Side-chain swaps in a minibinder against a DUF4192 family protein

The target, a DUF4192 family protein from Micrococcaceae: MAQGPAQRTAAARGLWSSLLDNKEEPTTAQLAQVLAHVQSPELRDRLLADMPGLDLPMELVLFGESDAAPDWDRIDTAEALLRQLYSVAAPKHAAAPLTVLGCIAWWKGKGSFASDLMDLARSFDPDYRLARLMSQMLGCGLVAGWATNKTQAYRTL

The starting minibinder, 93 residues long: MSNREVVEALLRLISGRSDADRERFVRLWRGLSPEERRRVLDAVRDRLENSDEADEDVWDRYLRLGRAFDRLAARGGGERGEKKLEAIILFFF

Modelled complex:
């Protein structure tokens, strides 16, 4: 049922937004669809940036550099869905959901856990670009912007 | 002094996806003051506006870099903001 690339992107974002906003358990088909979507680096990054519910450029959202606090409940829903994706992923598909989980951990200020998740992702795919880049950032001590601002940070910080 | 070299490096960065181009641009960019960086961005905009070669992808990458610079300079973090901007360049460009 795919049409053009822009329409496929809009459909992927629509499904993701529906799952995050309605907090319903995904069907097996929906879970497979989202798992397939996160395999595409462009869609993966867009879906990741959509999680906080902010209307900002993707690169700023991914680094937690926003003036508004993210919607942490929505992000928690996304985290639970990504754990489900990982639980059903074949080994060749596991690096993507694990890397996205690592990005969420980084947003929450859980740098050590994020690093563990990036290591796990790379154990499935040593050349997974986002996991390698995130590992480099974690090694340099970079922290997501939300984690450094008490009014924006995840409450367990 | 070497703003022309940084302008050319930025044009290469937004036109391609080479690790060497990313690392070279970051090295040159790091040596510039905030005022010099603004002049480089303005010079590249002028080049893109006056060029038949600037397509939608090149403009998108230019605008994304500009937005990242504006936001991270406004955060007051100085060196920390600069490191995040460098990471964005290495991730997305």
């Amino acid at each position: 049922m795919a049409q053009g690339p822009a329409q496929r992107t809009a459909a992927a974002r629509g499904l993701w937004s529906s799952l995050l906003d309605n907090k319903e358990e995904p069907t097996t088909a929906q879970l497979a669809q989202v798992l397939a979507h996160v395999q595409s680096p462009e869609l993966r990054d867009r879906l990741l940036a959509d999680m906080p519910g902010l209307d900002l450029p993707m690169e700023l959202v991914l680094f937690g550099e926003s003036d508004a606090a993210p919607d942490w409940d929505r992000i928690d829903t996304a985290e639970a869905l990504l754990r489900q994706l990982y639980s059903v992923a074949a080994p060749k598909h596991a690096a993507a959901p694990l890397t996205v989980l690592g990005c969420i951990a980084w947003w929450k200020g859980k740098g050590s856990f994020a690093s563990d998740l990036m290591d796990l992702a790379r154990s499935f795919d040593p050349d997974y670009r986002l996991a390698r880049l995130m590992s480099q950032m974690l090694g340099c001590g970079l922290v997501a912007g939300w984690a450094t601002n008490k009014t924006q940070a995840y409450r367990t910080l | 002094m070497s703003n022309r070299e940084v302008v050319e490096a930025l044009l290469r960065l937004i036109s391609g996806r080479s690790d060497a181009d990313r690392e070279r641009f970051v090295r040159l960019w790091r040596g510039l003051s905030p005022e010099e960086r603004r002049r480089v961005l303005d010079a590249v905009r002028d080049r893109l506006e006056n060029s038949d070669e600037a397509d939608e992808d090149v403009w998108d990458r230019y605008l994304r870099l500009g937005r990242a610079f504006d936001r991270l300079a406004a955060r007051g973090g100085g060196e920390r903001g600069e490191k995040k901007l460098e990471a964005i360049i290495l991730f997305f460009f």

The site spans target helices and loops, with nonpolar residues such as Leu60, Leu62, Phe63, Leu133 and Leu142 alongside the charged Asp45, Glu59, Glu65 and Arg129. All structures and binding changes here are computed, not measured. Each variant alters the template, meaning the best binder design so far.

1. I88E puts an acid in place of Ile88 on helix 5 of the starting binder, which has no reliably modelled position on the target. What is the binding outcome? Prediction: a reduction, so the template stays. The variant cannot be placed reliably either, leaving no contacts to explain the result.

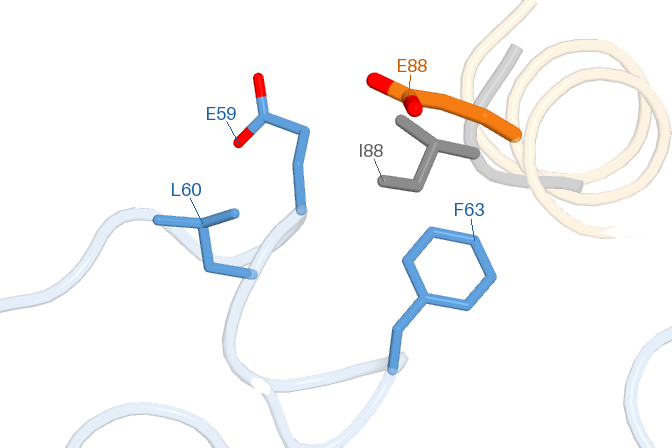
I88E with target Glu59, Leu60 and Phe63; close-ups show the old side chain in gray, the new one in orange and target residues in blue. These views use one predicted model apiece and draw its polar contacts as dashes; only those that persist from model to model count as bonds in the text.

2. F91W enlarges Phe91 on binder helix 5, whose contacts are likewise uncertain. Would this variant outcompete the template? Prediction: yes, plausibly by a wide margin, and it becomes the template. The binder now has a well-defined position, with Trp91 lying against target Asp45, Leu48, Leu62, Phe63, Leu130 and Leu133 and hydrogen bonding to Asp45. The indole probably fills this largely nonpolar pocket better while offering an NH donor that the phenyl ring lacks.

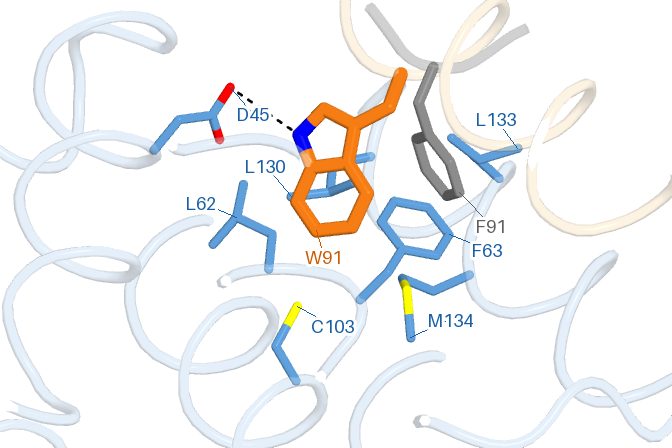
F91W among target Asp45, Leu62, Phe63, Leu130 and Leu133.

3. A87Q lengthens Ala87 on binder helix 5, which touches target Phe63 and Met137. Would skipping it mean missing a better binder? Prediction: no, binding declines. Glutamine keeps both contacts and reaches target Leu142, but its larger, polar side chain may be a poor match for this greasy patch.

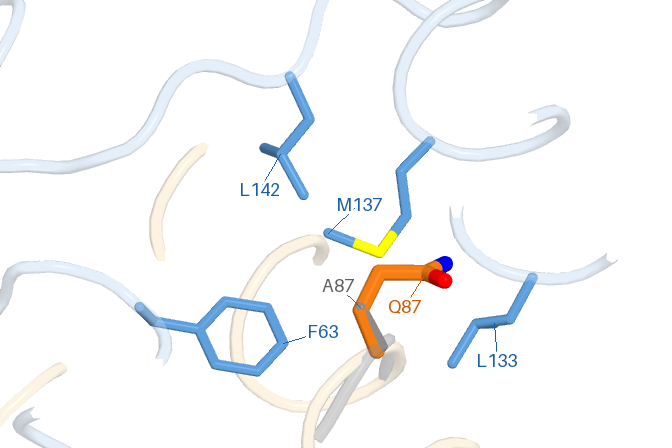
A87Q with target Phe63, Leu133, Met137 and Leu142.

4. K83N and W91F both alter binder helix 5, where Lys83 grazes target Leu142 and Trp91 occupies the pocket by target Asp45. What happens to binding? Prediction: a large reduction, and neither swap is kept. The binder again lacks a dependable placement. Since variant 2 isolates position 91, losing tryptophan is the likely cause, though the effect of K83N is unknown.

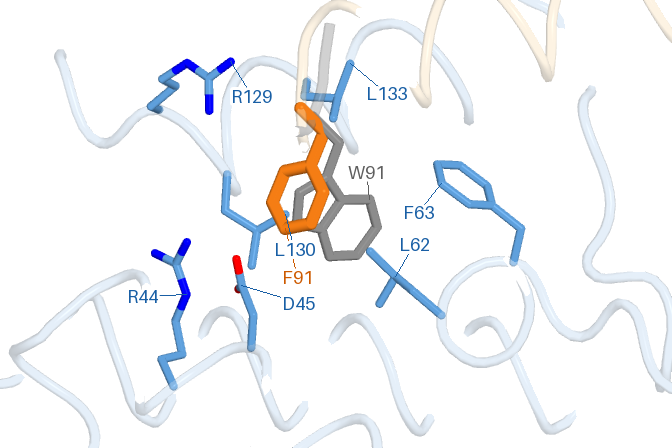
W91F among target Asp45, Leu62, Phe63, Leu130 and Leu133.

5. R64N replaces Arg64 on binder helix 4, a salt-bridge partner of target Glu59. L90D replaces Leu90 on helix 5, which touches target Leu133 and has a backbone hydrogen bond to target Arg129. Would the pair beat the template? Prediction: no, it would plausibly lose. Asp90 keeps both interactions, while Asn64 still touches Glu59 but trades the salt bridge for a hydrogen bond. Either the lost charge pair or an acid beside a leucine could be responsible.

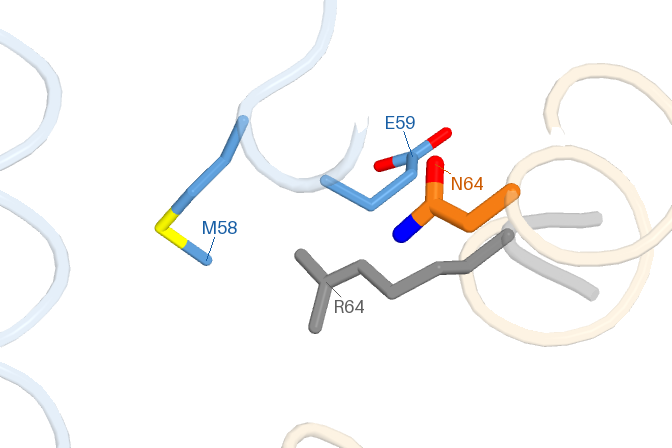
R64N beside target Met58 and Glu59.

6. R22H changes Arg22 on binder helix 2, close to the similarly charged target Arg129. R67F changes Arg67 on helix 4, which touches target Pro57 and forms a salt bridge with Glu59. Would dropping this pair sacrifice a better binder? Prediction: no, binding falls steeply. His22 only brushes Arg129, and Phe67 meets target Pro57 and Leu60 with no salt bridge. Binder Arg64 stops resting against Glu59, and binder Lys84 gains contact with target Glu65 but loses its hydrogen bond to the Val143 backbone. A looser hold on Glu59 may outweigh any relief of repulsion, although neither swap is tested alone.

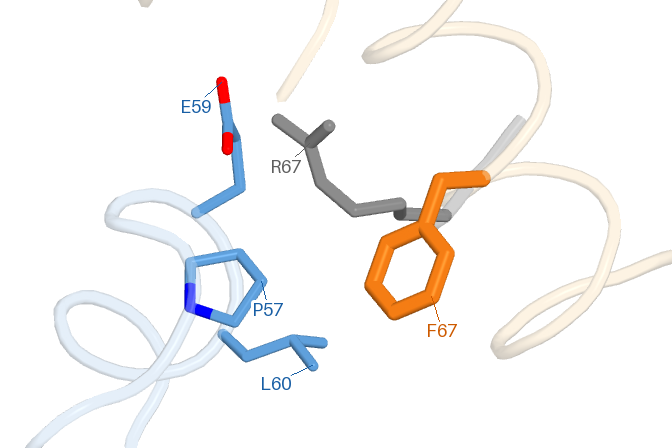
R67F with target Pro57, Glu59 and Leu60.

7. R64N now comes alone, replacing the binder arginine that lies against target Glu59 and pairs with its charge. How does binding respond? Prediction: it weakens, and the template stands. Asn64 still touches Glu59, but the salt bridge is gone, as are binder Arg67's bridge to Glu59 and its contact with target Pro57. Charge pairing here appears valuable, and this swap could suffice to explain variant 5.

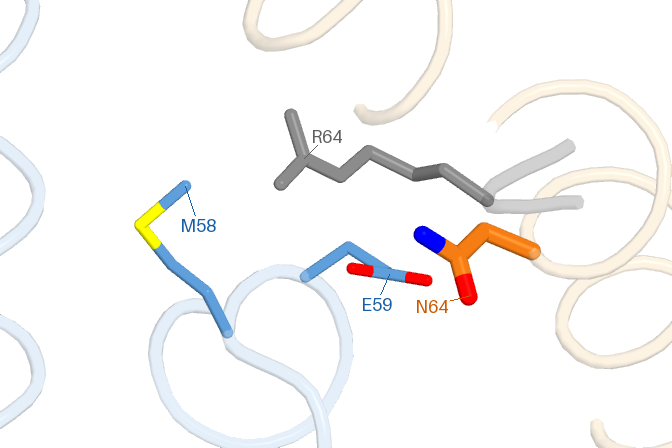
R64N as a single swap, with target Met58 and Glu59.

8. F92I removes the ring from Phe92 on binder helix 5, which rests against target Met58, Glu59 and Leu62. Would it outcompete the template? Prediction: plausibly not; they look evenly matched, and Phe92 stays. Ile92 keeps Met58 and Glu59 but loses Leu62, while binder Trp91 picks up target Cys103. A branched nonpolar side chain seems adequate here.

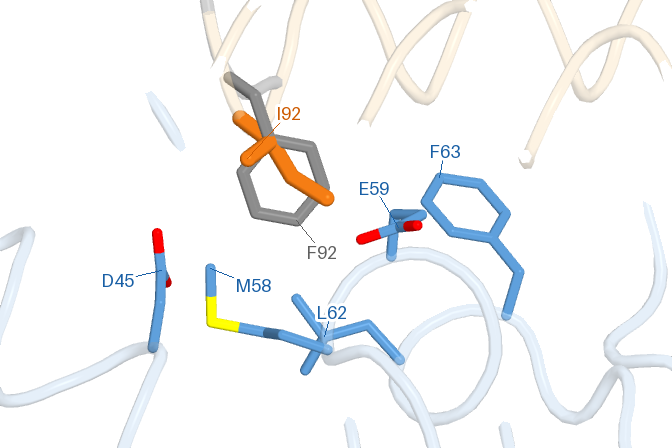
F92I near target Met58, Glu59, Leu62 and Phe63.

9. R67L replaces binder Arg67, the partner of target Pro57 and Glu59. K84Y replaces Lys84 on helix 5, which forms a salt bridge with target Glu65, touches Leu142 and hydrogen bonds to the Val143 backbone. Would omitting this variant mean overlooking a better binder? Prediction: no, it binds far less well. Leu67 makes no lasting contact. Tyr84 touches target Phe63, Glu65, Leu142 and Val143 and hydrogen bonds to the backbone of Val143 and Gly145. These contacts apparently cannot repay the lost salt bridges, though each swap's share is unresolved.

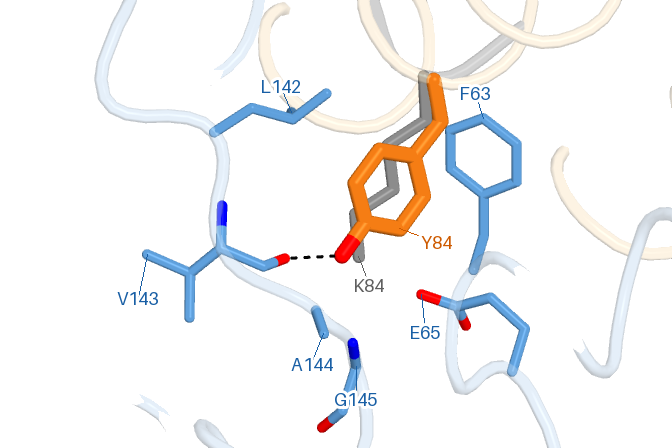
K84Y with target Phe63, Glu65, Leu142, Val143 and Gly145.

10. L72F puts a ring in place of Leu72 on binder helix 4, which touches target Glu65. What is the effect on binding? Prediction: an improvement, giving a new template. Phe72 retains Glu65 and reaches target Leu60. Binder Trp91 adds target Met134, while binder Lys84 loses its hydrogen bond to target Val143. Covering more nonpolar surface may account for the gain.

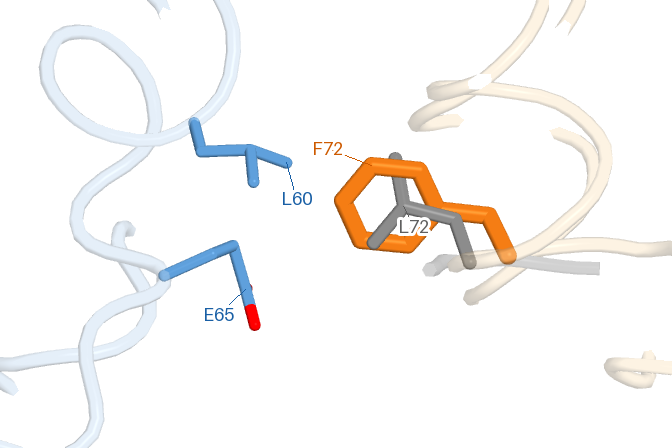
L72F beside target Leu60 and Glu65.

11. I88L and F92W reshape binder helix 5, where Ile88 touches target Glu59 and Phe63, and Phe92 touches target Met58, Glu59 and Leu62. Would this variant win against the template? Prediction: no, it would probably lose. Leu88 keeps the same partners, but Trp92 gives up Met58. Despite new contacts with Phe63 elsewhere, binder Arg64 loses its salt bridge and Trp91 its contact with target Leu48. Either change of shape might unsettle its neighbours.

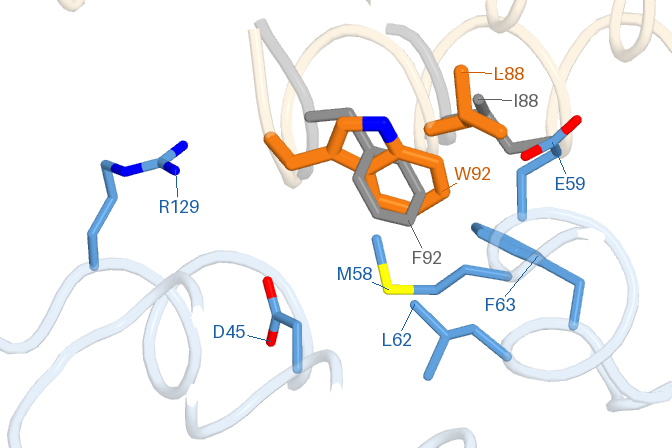
F92W and I88L with target Met58, Glu59, Leu62 and Phe63.

12. R71Y replaces Arg71 on binder helix 4, which lies against target Leu60 and Glu65 and forms a salt bridge with the latter. L90E replaces binder Leu90, the partner of target Leu133 and Arg129. Would skipping the pair mean missing a better binder? Prediction: yes, it binds better and becomes the template. Tyr71 keeps both neighbours and hydrogen bonds to Glu65, while Glu90 preserves leucine's interactions. Binder Lys84 regains its bond to target Val143, though Trp91 loses contact with target Met134 and a backbone hydrogen bond to Arg129. Tyrosine may suit a surface that is part greasy and part acidic, but the credit belongs to the pair.

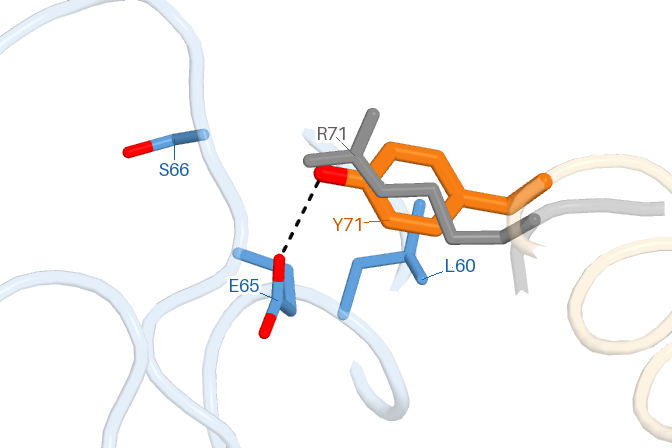
R71Y with target Leu60, Glu65 and Ser66.

13. G77S adds a small side chain at Gly77, a binder loop residue with no persistent target contact. What is the binding outcome? Prediction: no meaningful shift, so glycine stays. Serine also fails to engage the target, which probably explains the indifference.

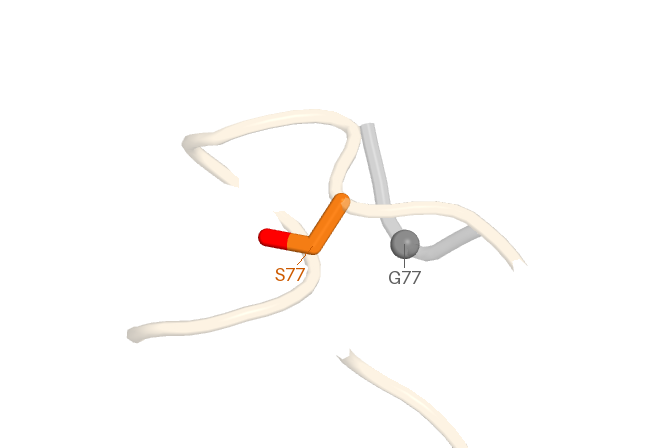
G77S, with no target residue near enough to be drawn.

14. D70E lengthens Asp70 on binder helix 4, which has no stable target contact. R80Q neutralizes Arg80 on helix 5, which just skims target Leu142. Would the pair outcompete the template? Prediction: yes, plausibly, and both swaps are carried forward. Glu70 remains unengaged, whereas Gln80 settles against Leu142 and hydrogen bonds to the backbone of target Gly141 and Val143. Binder Lys83 and Lys84 gain contact with target Leu142 and Phe63, respectively. A closer fit to the target loop is a plausible reason, though neither swap is isolated.

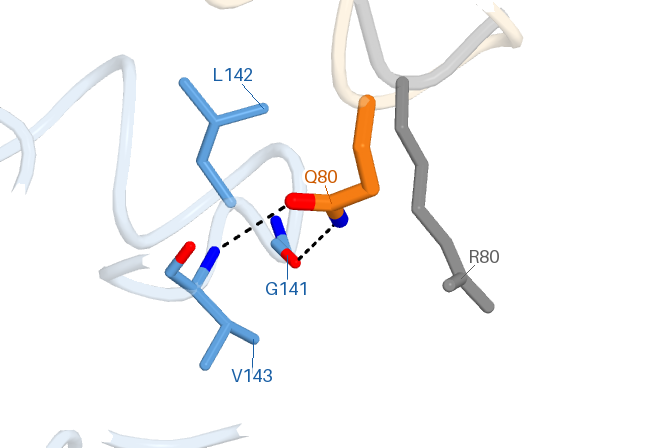
R80Q beside target Gly141, Leu142 and Val143.

15. A87R puts a long, charged side chain at binder Ala87, which sits against target Phe63 and Met137. Would leaving it out forfeit a better binder? Prediction: no, binding declines. Arg87 keeps both contacts and hydrogen bonds to target Gln136, but binder Trp91 loses target Leu48. As with glutamine, extra bulk or polarity seems to cost more than the new interaction returns.

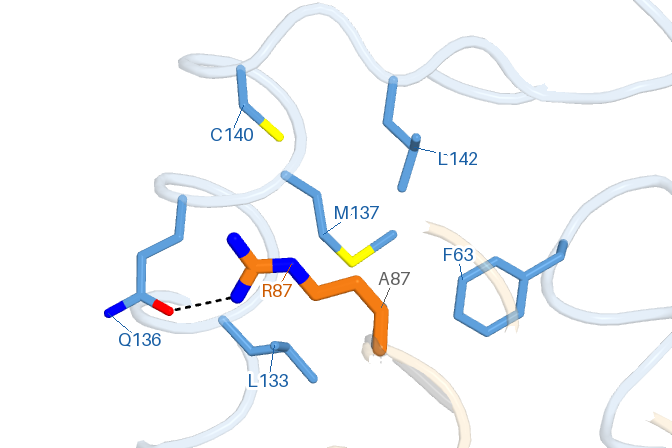
A87R with target Phe63, Leu133, Gln136 and Met137.

The best design overall is variant 14, which carries D70E, R71Y, L72F, R80Q, L90E and F91W. It has a confidently modelled interface and is predicted to bind far better than the start.

Its sequence: MSNREVVEALLRLISGRSDADRERFVRLWRGLSPEERRRVLDAVRDRLENSDEADEDVWDRYLRLGRAFEYFAARGGGEQGEKKLEAIIEWFF

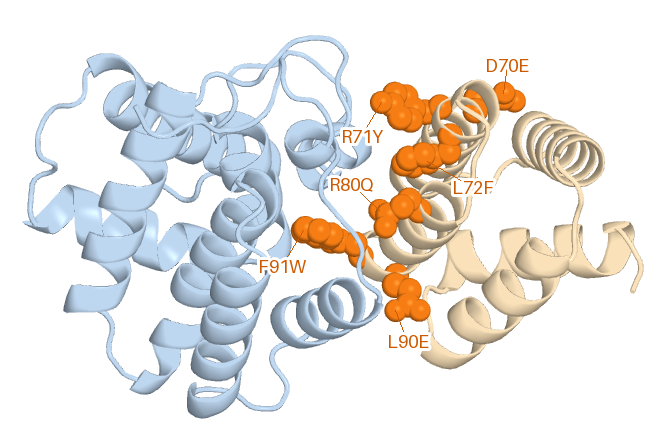
The final complex, with the target in pale blue, the binder in pale orange and side chains that differ from the start as orange spheres.

Against this target, the predictions favor an interface carried by binder helices 4 and 5. Above all they favor tryptophan over phenylalanine at 91, where it fills a nonpolar pocket and hydrogen bonds to target Asp45. Nearby, they support a small alanine at 87, isoleucine at 88 and either phenylalanine or isoleucine at 92.

They also favor positive side chains facing the target's acids, with binder Arg64 and Arg67 at target Glu59 and binder Lys84 at target Glu65. Aromatic rings at binder 71 and 72 appear to suit the surface around target Leu60 and Glu65, and glutamine at 80 the backbone of target Gly141 and Val143. The evidence for 67, 71, 80 and 84 comes from paired swaps and is less certain. The predictions discourage removing the salt bridges to Glu59, placing long polar side chains at 87 or an acid at 88, and combining leucine at 88 with tryptophan at 92.